# Nanobody variants against a STAS/SEC14 domain-containing protein

Target, a STAS/SEC14 domain-containing protein: MSLDELIQAANQLDEADLDTLLQQVVVLRVHRKANTLPKKEAELLEKINQGIDPKLRAQYQALRTKREAETLTDAEYKTLIQLSSHIEQIGAQRLEALANLAQLRQVSVTELMETLGIQPVSYV

Starting nanobody, numbered sequentially along the chain: QLQLVESGGGLVQAGGSLRLSCTASGSTLVMGWFRQGPGKEREFVAVISWSGNIILYVDSVKGRFTISRDNAKNTLYLQMNSLKSEDTAVYYCAAGPTPDDRLVYWGKGTRVTVSS

All structures and binding effects here were computed, and none was measured in an experiment.

## W50K, P99I and D100Y

Combining W50K in the nanobody's CDR2 loop with P99I and D100Y in CDR3 ranked lower than the starting baseline. P99 had nestled against target G51, I52 and I90, D100 had formed a salt bridge with target R57, and W50 had only grazed target E88. The variant had no reliable pose from which to read new contacts.

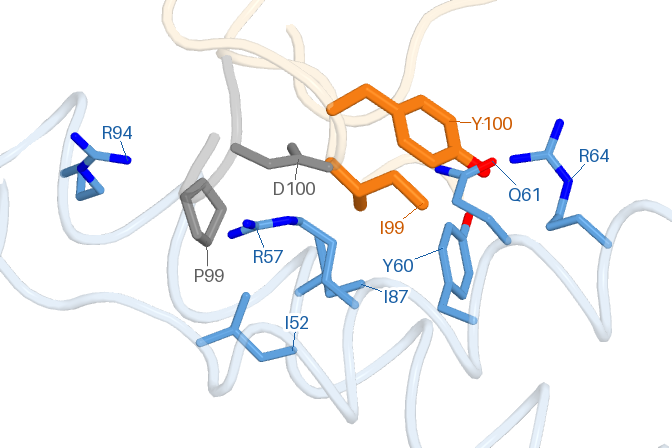
P99I and D100Y overlaid on the baseline pose, with old side chains gray, new ones orange, and target residues including I52 and R57 blue. In every panel, a dashed line is a polar contact in that particular model; a bond that most other predictions lack is treated as absent in the text.

## L29T, L103F and Y105V

The calculation disfavored L29T, L103F and Y105V together. L29 in CDR1 had made little contact, while L103 and Y105 had rested on Q119 and V121 in a target strand. The fit along that strand may have suffered, but the new arrangement was uncertain.

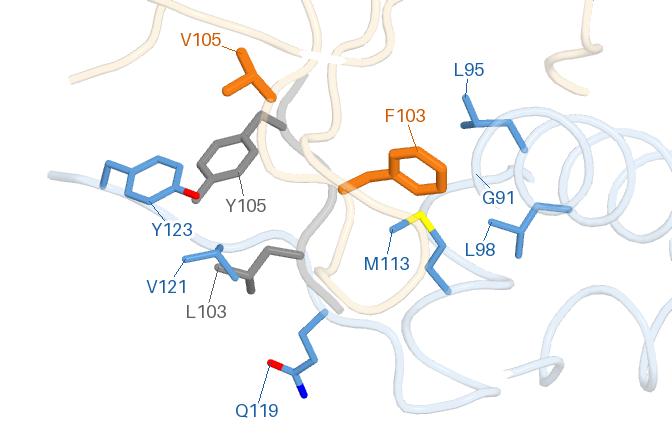
L103F and Y105V beside target L95, Q119 and V121.

## V30Y

V30Y alone was predicted to diminish binding. This CDR1 valine had sat against E88, G91 and A92 on a target helix. The variant could not be placed confidently, plausibly because a tyrosine ring needs more room than such close packing allows.

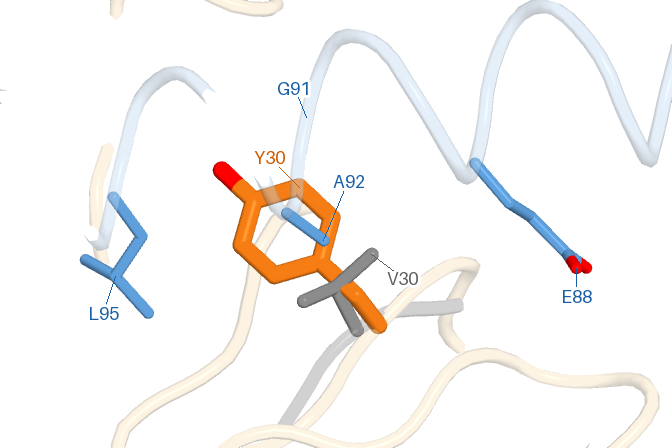
V30Y facing target E88, G91 and A92.

## T98S, R102F and V104I

The CDR3 mutations T98S, R102F and V104I underperformed in silico. T98's backbone had hydrogen-bonded to target R94, and V104 had touched target M113. R102's side chain had donated hydrogen bonds to the backbone of target L116 and G117, which phenylalanine cannot do. That is one possible cause, though no dependable pose emerged.

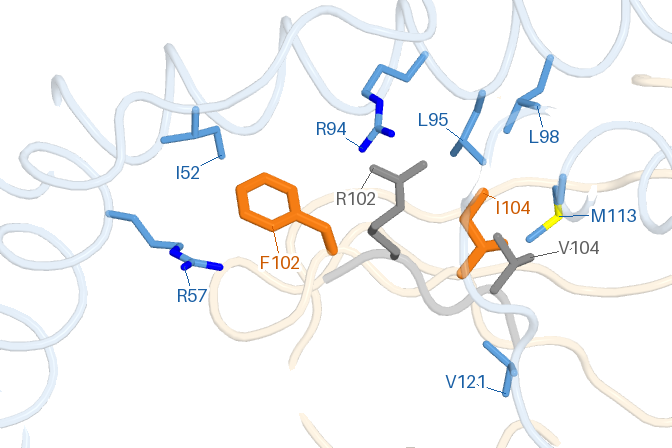
R102F and V104I near target R94, L95 and M113.

## I54T

I54T ranked higher and became the baseline. In CDR2, isoleucine had leaned on target Q89, whereas threonine only brushed target Q89 and A92. Elsewhere, W106 gained contact with target P120, and P97 lost target L98. A smaller, polar side chain may have suited the neighboring glutamine in this setting, but the contacts offer no clear explanation.

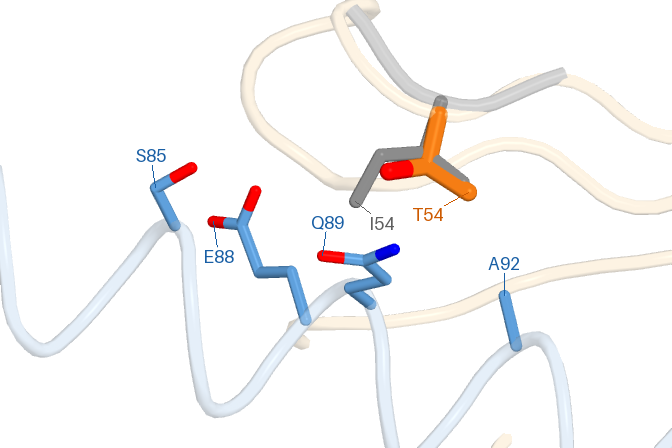
I54T beside target Q89 and A92.

## W50K, P99I and D100Y with T54

On the new baseline, W50K, P99I and D100Y ranked far lower. Here P99 had contacted target I52 and I87, while D100 lay against target R57 and hydrogen-bonded to target Q61. Even with T54 present, the trio yielded no trustworthy complex.

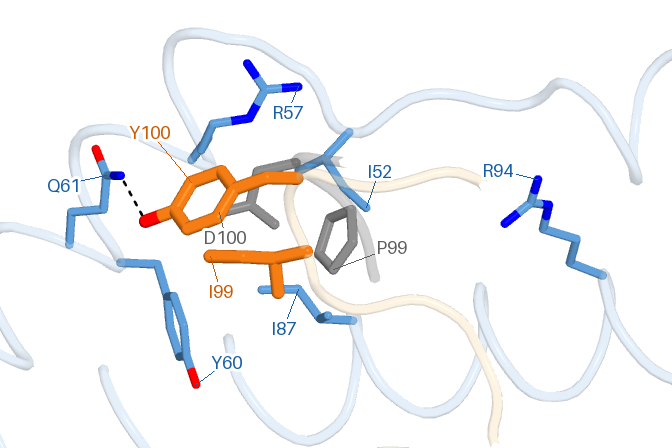
P99I and D100Y among target I52, R57, Q61 and I87.

## W50K, T54I and P99I

A variant carrying W50K, T54I and P99I was expected to be a much weaker binder, and its placement was unresolved. W50 and T54 had scarcely met the target, so suspicion fell on replacing the proline beside target I52 and I87.

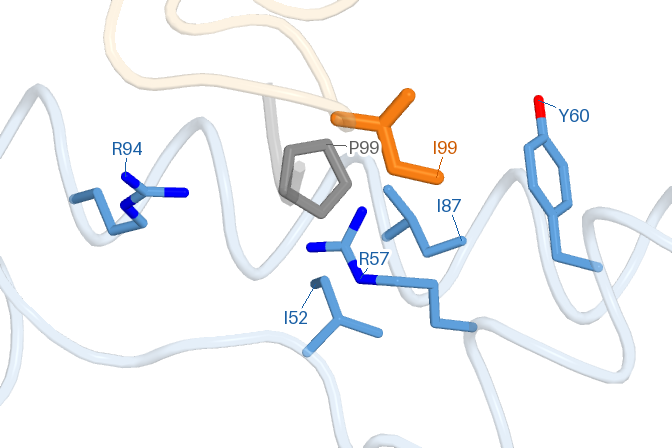
P99I near target I52, Y60 and I87.

## P99I

By itself, P99I was strongly disfavored by the calculation, again without a credible pose. Isoleucine is chemically compatible with target I52 and I87, so the trouble may have been its shape, or the loss of proline's backbone constraint, in this version of CDR3.

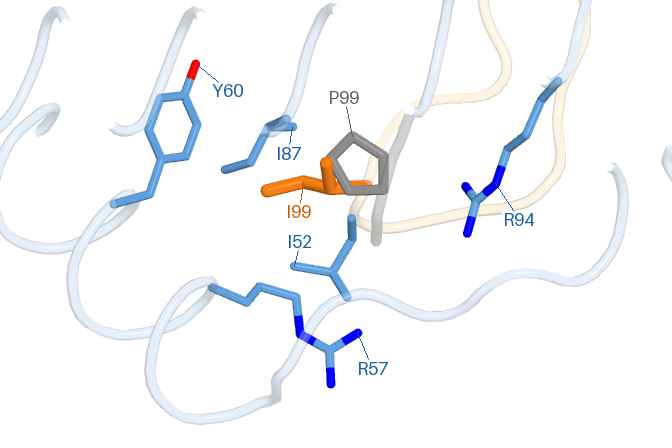
P99I with target I52, I87 and R94.

## W50K, G52K and D100Y

W50K, G52K and D100Y together ranked about level with the baseline and were not kept. K50 skimmed target E88 as tryptophan had, and position 52 made no lasting contact before or after. Y100 gave up aspartate's hydrogen bond to target Q61 but lay against target R57 and Y60.

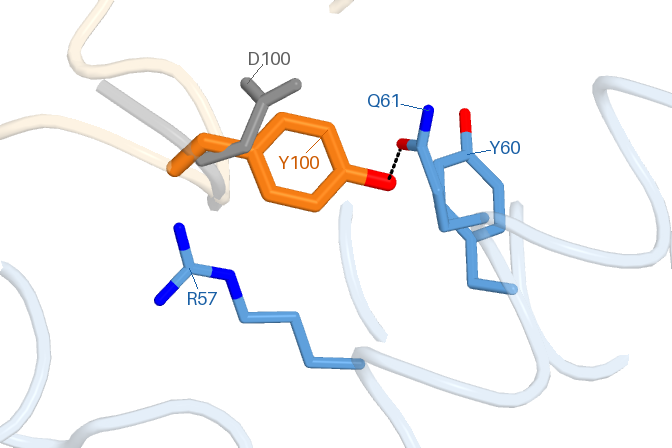
D100Y beside target R57, Y60 and Q61.

## D100Y

D100Y alone was predicted to diminish binding sharply. It removed the aspartate that engaged target R57 and Q61, and no convincing complex resulted. Since the same mutation was tolerated alongside K50 and K52, one or both lysines apparently compensated, although their sparse contacts do not show how.

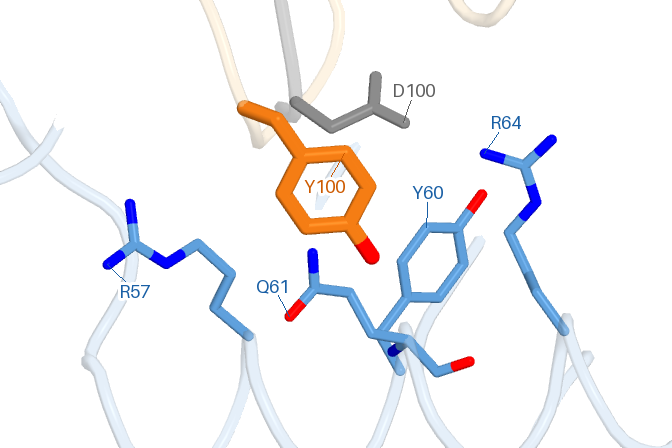
D100Y with target R57, Q61 and R64.

## T98S, P99V and R102F

T98S, P99V and R102F underperformed badly in silico, leaving the pose undetermined. In the baseline, T98 had grazed target R94, P99 had met target I52 and I87, and R102 had paired backbone to backbone with target Q119. No single mutation could be blamed.

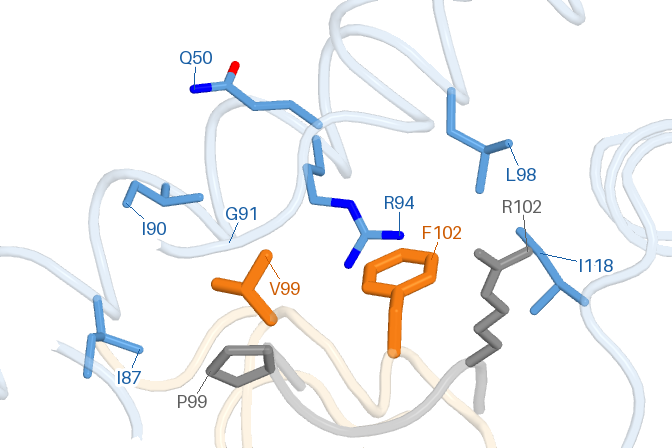
R102F and P99V near target I87, R94 and I118.

## G96D, P97R and P99V

The calculation favored G96D, P97R and P99V, and all were carried forward. Where glycine had only skimmed target L95, D96 formed a salt bridge with target R94. R97 gave up proline's contacts with target R94 and L95, while V99 touched target I52 and hydrogen-bonded through its backbone to target R94.

Farther away, S27 gained a hydrogen bond to target R64 and W50 reached target R67, although V30 and F34 each lost some packing. Removing both prolines may have let CDR3 settle differently, but the credit belongs to the group.

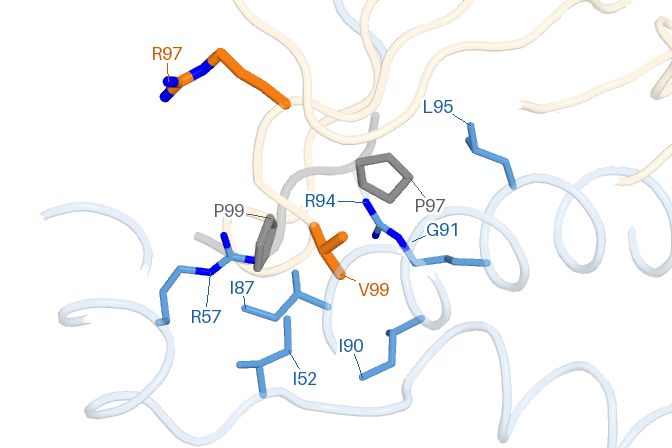
P99V and P97R beside target I52, R94 and L95.

## W50K, V99I and D100Y

Adding W50K, V99I and D100Y was predicted to boost binding, and this variant became the baseline. I99 fitted against the hydrophobic target residues I87 and I90, and Y100 exchanged the salt bridge to target R57 for packing against target I52 and R57. The contacts with target R64 and R67 disappeared, while R102 reached target V26 and L103's backbone bonded to target R94.

K50, I99 and Y100 had ranked far lower when the nanobody still carried G96 and P97. Their value therefore depended on their neighbors, perhaps through the shape of the loop.

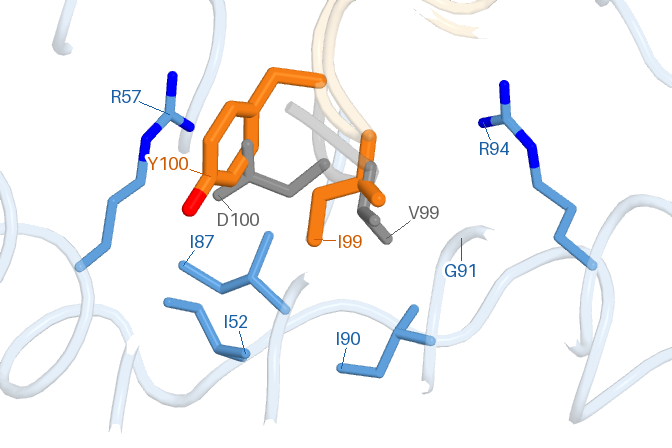
V99I and D100Y among target I52, R57, I87 and I90.

## V30A and R102F

With V30A and R102F, the nanobody ranked far lower and lacked a well-defined pose. V30 had covered target G91 and A92. R102 had lain against target V26 and I118 while hydrogen-bonding to target N49 and the backbone of target L116 and G117. Alanine offers less packing surface and phenylalanine no side-chain hydrogen bonds, so either could have contributed.

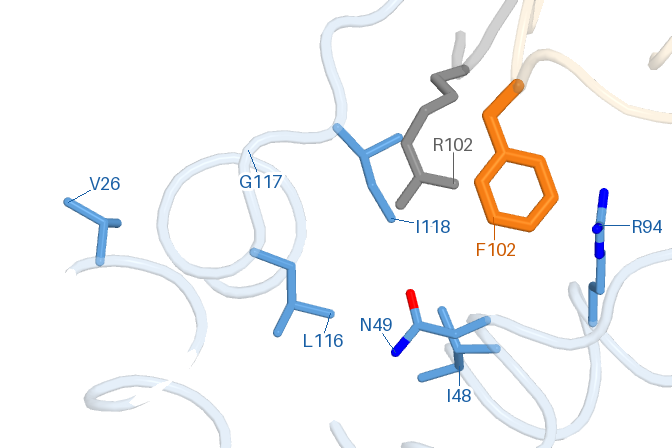
R102F near target V26, N49 and I118.

## T54I

Reverting with T54I left predicted binding essentially unchanged, so T54 stayed. Threonine had contacted target Q89 and A92, while isoleucine met only the glutamine. Threonine's earlier advantage evidently depended on the surrounding sequence.

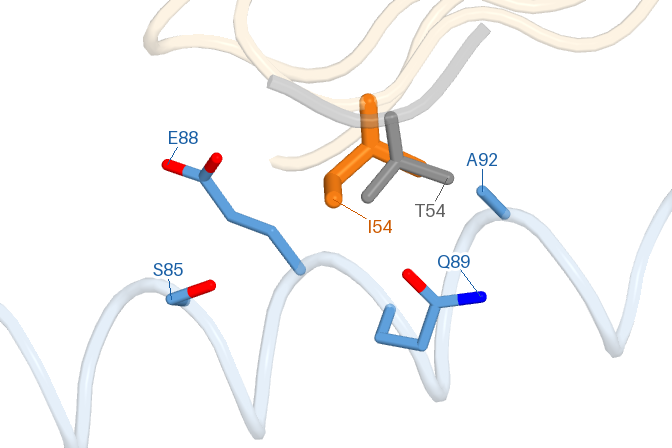
T54I next to target Q89 and A92.

## I99L and V104I

I99L and V104I performed much like the baseline in silico and were not retained. L99 kept target I90, traded target I87 for I52 and R94, and made a backbone hydrogen bond to that arginine. I104 preserved valine's packing against target L95 and M113 and its backbone pairing with the target strand. Similar aliphatic side chains seemed interchangeable here.

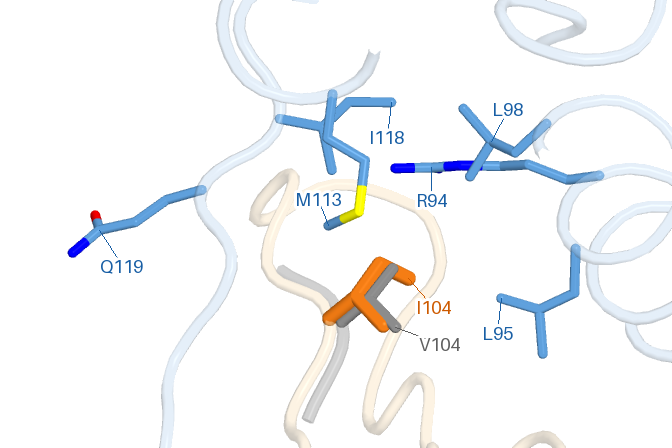
V104I beside target L95, M113 and Q119.

## G52K and D96G

G52K with D96G outperformed the baseline in silico and replaced it. K52, like glycine, merely brushed target E88. G96 gave up the salt bridge to target R94 and the contact with target L95, and L103 lost its backbone bond to target R94. The contacts do not explain this gain, though a more flexible CDR3 or a more positive charge might have helped.

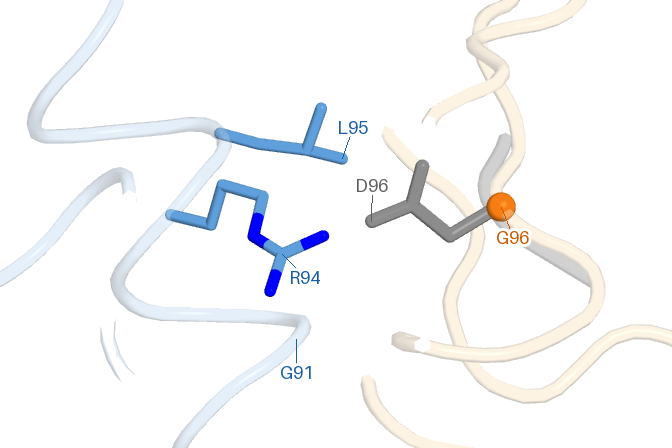
D96G near target G91, R94 and L95.

## Y100Q and R102W

The Y100Q and R102W variant was expected to be a much weaker binder. Y100 had rested on target R57, and R102 had held its hydrogen bonds to target N49, L116 and G117. A bulky tryptophan probably could not reproduce that network, but the modelled complex was too uncertain to tell.

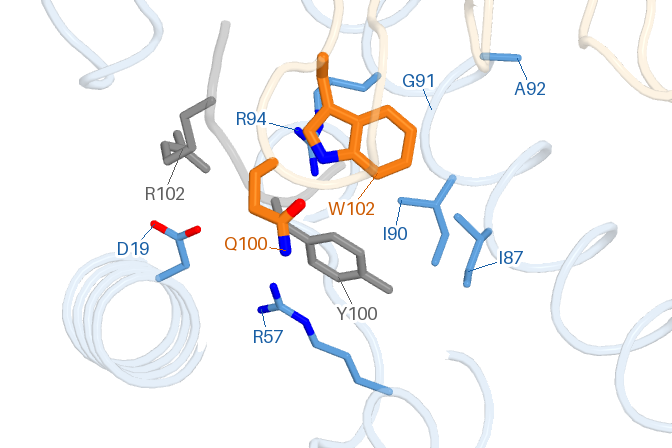
R102W and Y100Q overlaid on the baseline pose, with target D19, R57 and R94.

## Y100D and R102F

The calculation strongly disfavored Y100D with R102F. D100 regained its salt bridge to target R57, but F102 simply leaned on target R94, with none of arginine's hydrogen bonds. V104 also lost its backbone bond to target Q119, and Q3 and F34 lost contact with target Y123 and V109, respectively. This suggests that R102 helped hold CDR3 against the target strand.

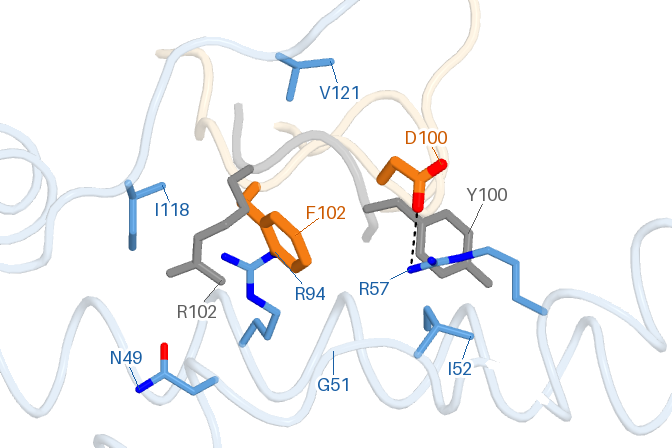
R102F and Y100D among target N49, R57, R94 and I118.

## The final design: W50K, G52K, I54T, P97R, P99I and D100Y

The best design overall was the baseline produced by G52K and D96G. It ranked far higher than the start, and its interface was predicted with confidence.

Final sequence: QLQLVESGGGLVQAGGSLRLSCTASGSTLVMGWFRQGPGKEREFVAVISKSKNTILYVDSVKGRFTISRDNAKNTLYLQMNSLKSEDTAVYYCAAGRTIYDRLVYWGKGTRVTVSS

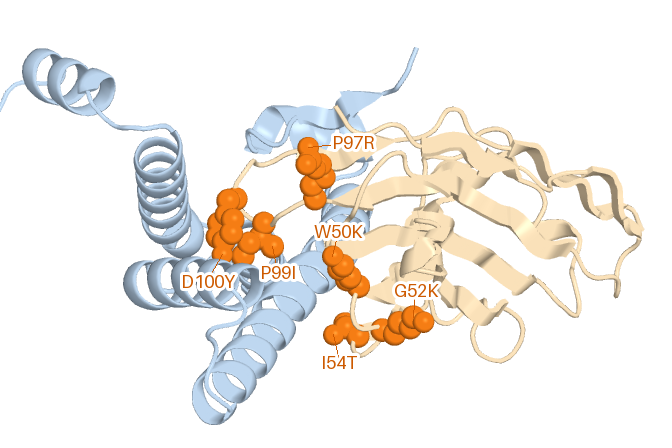
The final complex, with the target pale blue, the nanobody pale orange, and side chains that differ from the start as orange spheres.

## What this target wants from a binder

The predictions favor backbone pairing of nanobody R102, V104 and W106 with target Q119 and V121, with valine or isoleucine at 104 covering target L95 and M113. Along the target helix, they favor a compact V30 against G91 and A92, an aromatic F34 against L95 and A99, and nanobody S49 and S51 hydrogen-bonding to target E88. Of these, F34, S49, S51 and W106 were never varied.

An aliphatic residue at nanobody position 99 suited the patch around target I90, but only in designs that also carried P97R. Y100 against target R57 likewise needed supporting mutations, and salt bridges from positions 96 and 100 were dispensable in some combinations.

The predictions argue against tyrosine at nanobody position 30 and aromatic residues at 102. R102 was never mutated alone, but every variant lacking it ranked lower, which points to a long hydrogen-bond donor that can reach target N49, L116 and G117.